Refining an antibody Fv against a STAS domain protein

The target is a STAS domain-containing protein. The site is a largely helical surface that mixes hydrophobic and polar side chains and extends into neighboring loops.

Target sequence: MTADAGLPILRLGDILISGLLSDLDDTTALRFTDELTTRISDESIRGVILDISRLEIIDSFVARVLMQLAATGRLLGARMIVAGMRPAVAITLSELGLRLTGVQTALNAEQAMELLGWRRPAEAAEEAPHAS

Starting antibody Fv: VH: EVQLQESGPSLVKPSQTLSLTCSVTGDSTKKKSWSWIRKFPGNKLEYMGYISYDGGTLYHPSLKSRISITRDTSKNQHYLQLSSVTTEDTATYYCANLTLSYWGEGTLVTVSA VL: DIVLTQSPATLSVTPGDSVSLSCRASQSAFVFLHWYQQKSHESPRLLIKYVALLESGIPSRFSGSGSGTDFTLSINSVETEDFGMYFCQQTQNFPRTFGGGTKLEIK

All structures and outcomes here are computed predictions, not laboratory measurements. Residues are numbered sequentially along each chain. Binder residues are labeled heavy-chain or light-chain, and unlabeled residues belong to the target.

In the starting model, the light chain lies against Leu30 to Asp34 and Phe61 to Gln68. The heavy chain meets Thr37, Asp42 to Arg46, Leu75 and Leu76.

1. The first variant has alanine in place of heavy-chain Tyr50, which touches Leu75 and hydrogen-bonds to its backbone. It also has methionine in place of both light-chain Phe30, which lies against Phe61, Arg64 and Val65, and light-chain Gln92, whose backbone bonds to Gln68. The predicted effect on binding is severely detrimental, and the starting design stays. The complex cannot be modeled reliably, so the new contacts are unknown and no single edit can be blamed.

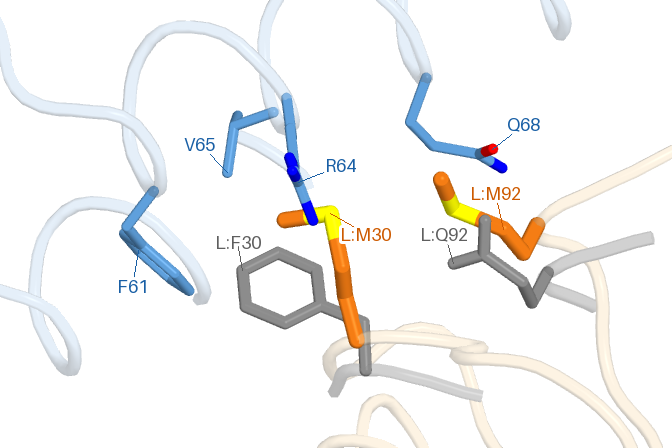
Methionine in place of light-chain Phe30 and Gln92, with old side chains gray, new ones orange, and target Phe61, Arg64, Val65 and Gln68 blue. These views use one predicted model apiece and draw its polar contacts as dashes; the description keeps to bonds found in a majority of the models.

2. This variant has tyrosine in place of light-chain Leu53, which rests against Leu30 and Arg31. The edit leaves the Fv a much weaker predicted binder and is dropped. No dependable model of the complex emerges, but the large ring may not fit where leucine sits against the helix.

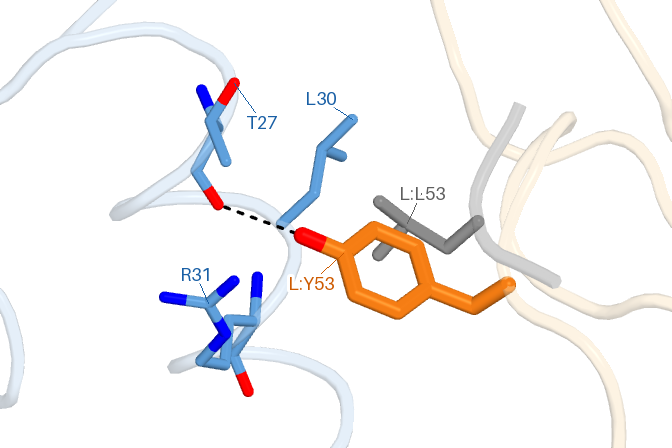
Tyrosine in place of light-chain Leu53, with target Thr27, Leu30 and Arg31.

3. Lysine goes in place of heavy-chain Ser52, which grazes Leu76 and Gly77, and glycine in place of heavy-chain Asp54, which grazes Gly77. Predicted binding is about the same as for the starting design, which is retained. The lysine touches Leu76 and bonds to its backbone, and heavy-chain Lys32 gains a salt bridge to Asp42. However, a bond to Ser44 and packing against Ile45 are lost, so gains and losses may cancel.

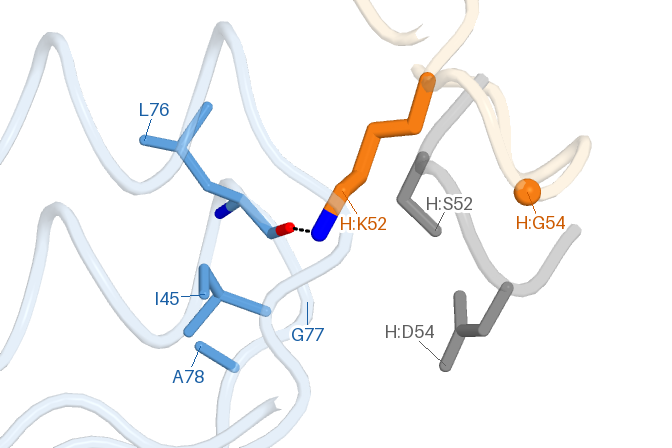
Lysine and glycine in place of heavy-chain Ser52 and Asp54, with target Ile45, Leu76 and Gly77.

4. Histidine goes in place of heavy-chain Lys31, whose backbone bonds to Ser44, and glutamine in place of heavy-chain Ser33, which only just reaches Ser41 and Leu76. This variant is expected to bind more strongly and becomes the best design so far. The histidine makes no lasting contact, while the glutamine hydrogen-bonds to the backbones of Ile40 and Ser41. Its longer polar side chain is a plausible source of the gain, though the edits are not tested separately.

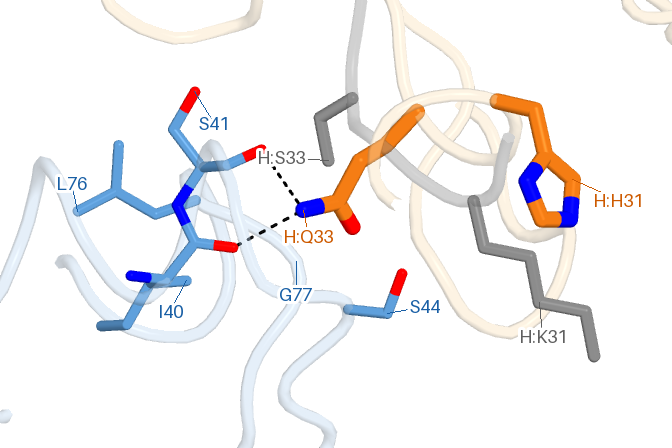
Histidine and glutamine in place of heavy-chain Lys31 and Ser33, with target Ile40, Ser41, Ser44 and Leu76.

5. Glycine goes in place of heavy-chain Lys30, which brushes Asp42, and asparagine in place of light-chain Phe30, which covers Phe61, Arg64 and Val65. The variant is predicted to engage the target less strongly than the best design so far and is set aside. Asparagine reaches only Arg64, and light-chain Gln92 loses its backbone bond to Gln68. A small amide probably suits this partly hydrophobic patch poorly, although the glycine may contribute.

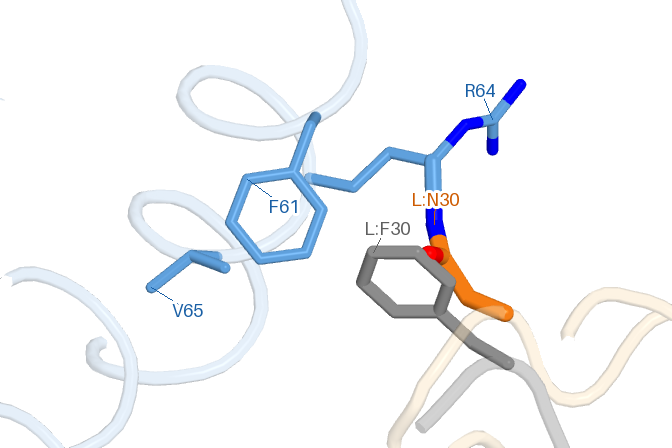
Asparagine in place of light-chain Phe30, with target Phe61, Arg64 and Val65.

6. Serine goes in place of heavy-chain Leu98, which touches Ser41 and Leu76, and histidine in place of heavy-chain Tyr102, which skims Asp42. Tyrosine also goes in place of light-chain Phe30 on the Phe61 patch. The computed effect on binding is strongly unfavorable, and none is kept. The binder's placement is too uncertain for contacts to explain why. Lost hydrophobic bulk beside Leu76 and an added hydroxyl beside Phe61 are both possible causes.

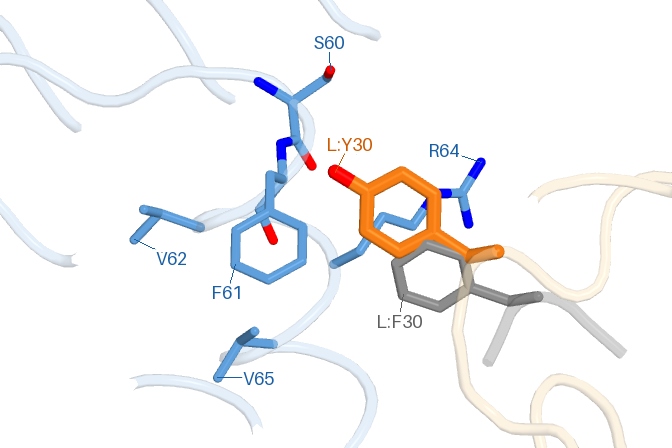
Tyrosine in place of light-chain Phe30, with target Phe61, Arg64 and Val65.

7. This variant has phenylalanine in place of heavy-chain Leu98, the neighbor of Ser41 and Leu76. The edit makes the Fv a stronger predicted binder and is carried forward. The ring keeps both contacts and adds Thr72, while heavy-chain Gln33 trades its bonds to Ile40 and Ser41 for contact with Leu76. Fuller hydrophobic packing appears to outweigh the lost hydrogen bonds.

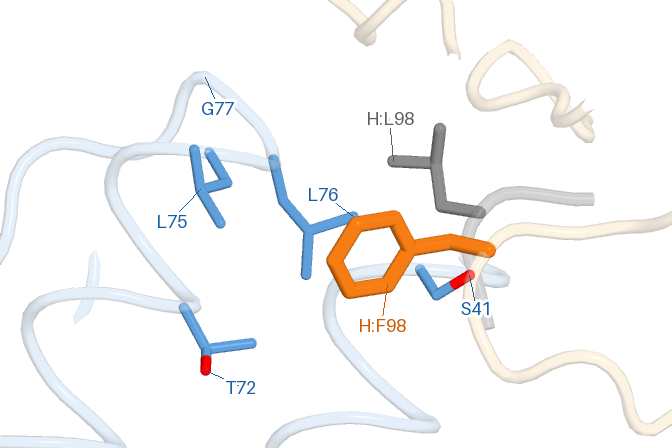
Phenylalanine in place of heavy-chain Leu98, with target Ser41, Thr72 and Leu76.

8. Arginine goes in place of heavy-chain Lys32, which by now has no consistent target contact. Modeled binding is about the same as for the best design so far, so lysine stays. The arginine forms a salt bridge with Asp42. Such a pair may gain little, because both charges must give up some contact with water.

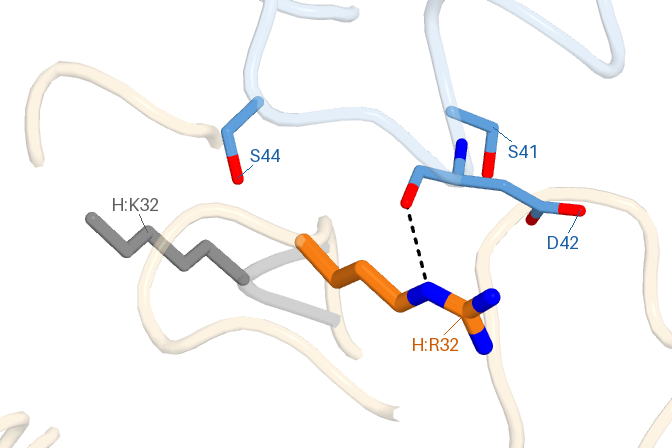
Arginine in place of heavy-chain Lys32, with target Ser41, Asp42 and Ser44.

9. Asparagine goes in place of heavy-chain Ser52, which lightly touches Leu75 and Leu76, and histidine in place of heavy-chain Tyr53, which rests on Ser44. Isoleucine goes in place of light-chain Ala52, which has no regular partner. The variant is expected to bind more strongly, and all three edits are kept. The asparagine touches Leu76 and bonds to the Leu75 backbone, while the histidine retains Ser44 and bonds to the Leu76 backbone. The isoleucine reaches Thr27 and Leu30. Either the hydrogen bonds or the added packing could account for the gain.

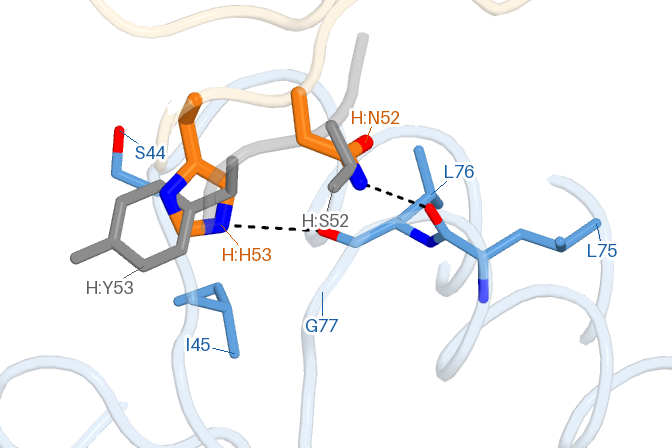
Asparagine and histidine in place of heavy-chain Ser52 and Tyr53, with target Ser44, Leu75 and Leu76.

10. This variant has methionine in place of light-chain Phe30, which still spans Phe61, Arg64 and Val65. It is predicted to engage the target less strongly than the best design so far and is dropped. Methionine keeps Phe61 and Arg64 but misses Val65, and heavy-chain Gln33 loses a bond it now makes to the Leu76 backbone. Hydrophobicity alone seems insufficient, since a flexible chain covers less of the patch than the flat ring.

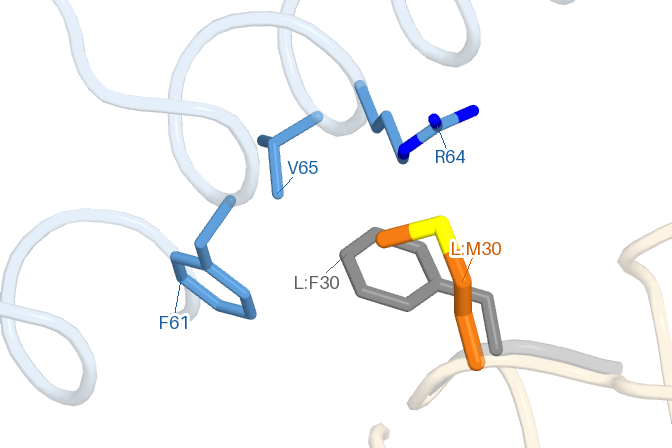
Methionine in place of light-chain Phe30, with target Phe61, Arg64 and Val65.

11. Arginine goes in place of heavy-chain His31, which makes no stable contact. Phenylalanine goes in place of heavy-chain Gln33, which touches Ser41 and Leu76 and bonds to the Leu76 backbone, and methionine in place of light-chain Ile52, against Thr27 and Leu30. The predicted effect on binding is detrimental, and the edits are discarded. The arginine reaches Ser44, the other two preserve their packing, and the phenylalanine's backbone bonds to that of Ser41. However, the glutamine's bond disappears, heavy-chain Tyr50 loses its packing against Leu75, and heavy-chain Asn52 releases Leu75 and Leu76. The new ring may be displacing these neighbors.

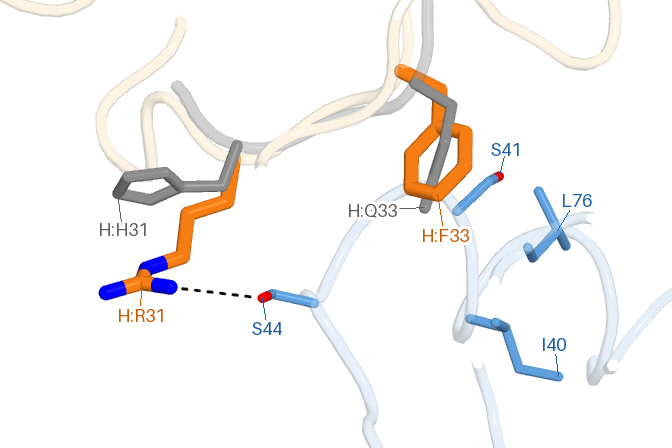
Arginine and phenylalanine in place of heavy-chain His31 and Gln33, with target Ser41, Ser44 and Leu76.

12. Leucine goes in place of both light-chain Phe30, on Phe61, Arg64 and Val65, and light-chain Ile52, on Thr27 and Leu30. The pair leaves the Fv a far weaker predicted binder and is not kept. The first leucine holds only Arg64 and the second only Leu30. Hydrogen bonds from heavy-chain Gln33 to Leu76 and light-chain Gln92 to Gln68 also go. Both edits preserve hydrophobic character, so shape is the likelier problem.

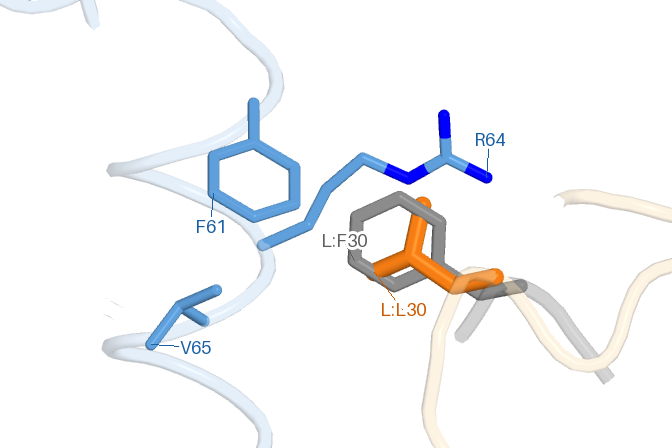
Leucine in place of light-chain Phe30, with target Phe61, Arg64 and Val65.

13. This variant has phenylalanine in place of heavy-chain Gln33, beside Ser41 and Leu76; tyrosine in place of light-chain Phe32, against Gln68; and alanine in place of light-chain Ile52, against Thr27 and Leu30. Computed binding is weaker than for the best design so far, which stands. Both rings maintain the earlier packing, but the glutamine's bond is gone and alanine falls short of the target. Heavy-chain Tyr50 and Asn52 lose the same contacts as in variant 11, which implicates the shared phenylalanine without isolating it.

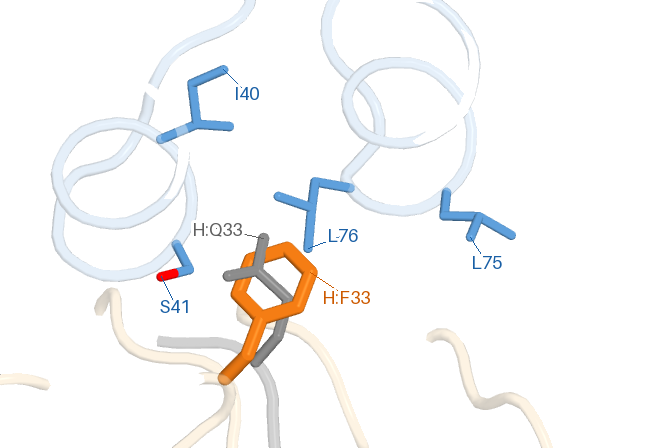
Phenylalanine in place of heavy-chain Gln33, with target Ser41, Leu75 and Leu76.

14. Arginine goes in place of heavy-chain Gln33, beside Ser41 and Leu76; isoleucine in place of light-chain Phe30, on the Phe61 patch; and valine in place of light-chain Leu53, against Leu30 and Arg31. The variant is predicted to engage the target far less strongly and is dropped. The arginine bonds to the backbones of Ile40, Ser41 and Leu76, and the valine keeps both partners. Yet the isoleucine reaches only Arg64, light-chain Gln92 loses its bonds to Gln68, and heavy-chain Phe98 leaves Thr72. The added hydrogen bonds apparently cannot offset these losses.

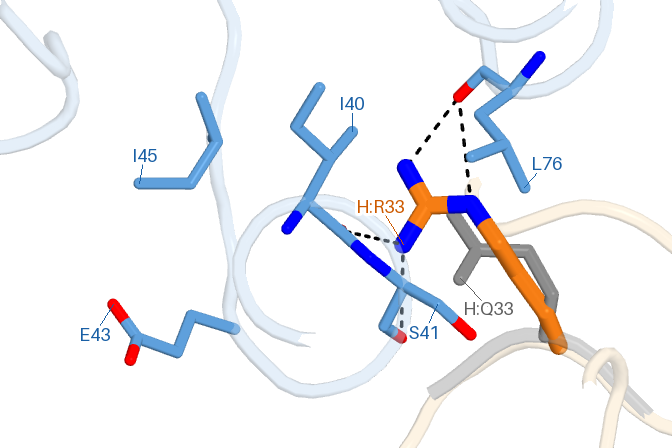
Arginine in place of heavy-chain Gln33, with target Ile40, Ser41 and Leu76.

The best design overall is variant 9, which has a confidently modeled interface and is predicted to bind far more strongly than the start. It carries heavy-chain His31, Gln33, Asn52, His53 and Phe98, together with light-chain Ile52.

Final sequence: VH: EVQLQESGPSLVKPSQTLSLTCSVTGDSTKHKQWSWIRKFPGNKLEYMGYINHDGGTLYHPSLKSRISITRDTSKNQHYLQLSSVTTEDTATYYCANFTLSYWGEGTLVTVSA VL: DIVLTQSPATLSVTPGDSVSLSCRASQSAFVFLHWYQQKSHESPRLLIKYVILLESGIPSRFSGSGSGTDFTLSINSVETEDFGMYFCQQTQNFPRTFGGGTKLEIK

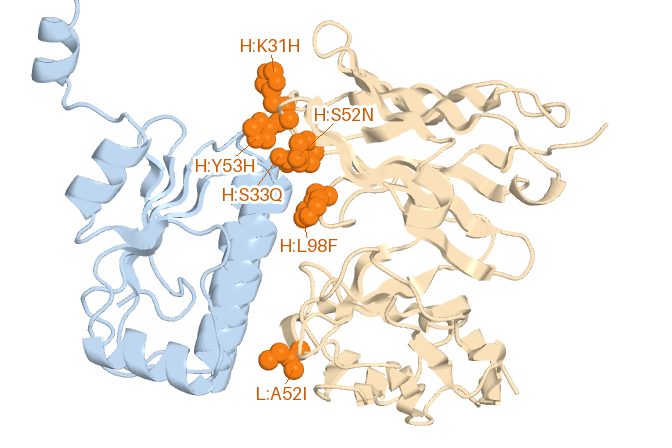
The final complex, with the target pale blue, the binder pale orange, and side chains that differ from the start as orange spheres.

On the light-chain side, the predictions favor closely fitted hydrophobic groups. Light-chain Phe30 covers Phe61, Arg64 and Val65, and every variant replacing it fares worse, though only methionine is tested alone. Light-chain Ile52 and Leu53 supply aliphatic packing around Leu30, supported by the unedited light-chain Val31 and Tyr50. Light-chain Lys49 pairs with Asp34, while light-chain Phe32, Thr91 and Gln92 hold Gln68.

On the heavy-chain side, they favor aromatic packing combined with polar groups that reach the target's backbone. Heavy-chain Phe98 covers Thr72 and Leu76, and heavy-chain Tyr50 lies against Leu75. Heavy-chain Gln33, Tyr50, Asn52 and His53 bond to the backbone of Leu75 or Leu76.

The predictions argue against replacing light-chain Phe30, against tyrosine at light-chain position 53 and, less certainly, against phenylalanine at heavy-chain position 33. An added salt bridge to Asp42 brings no evident benefit.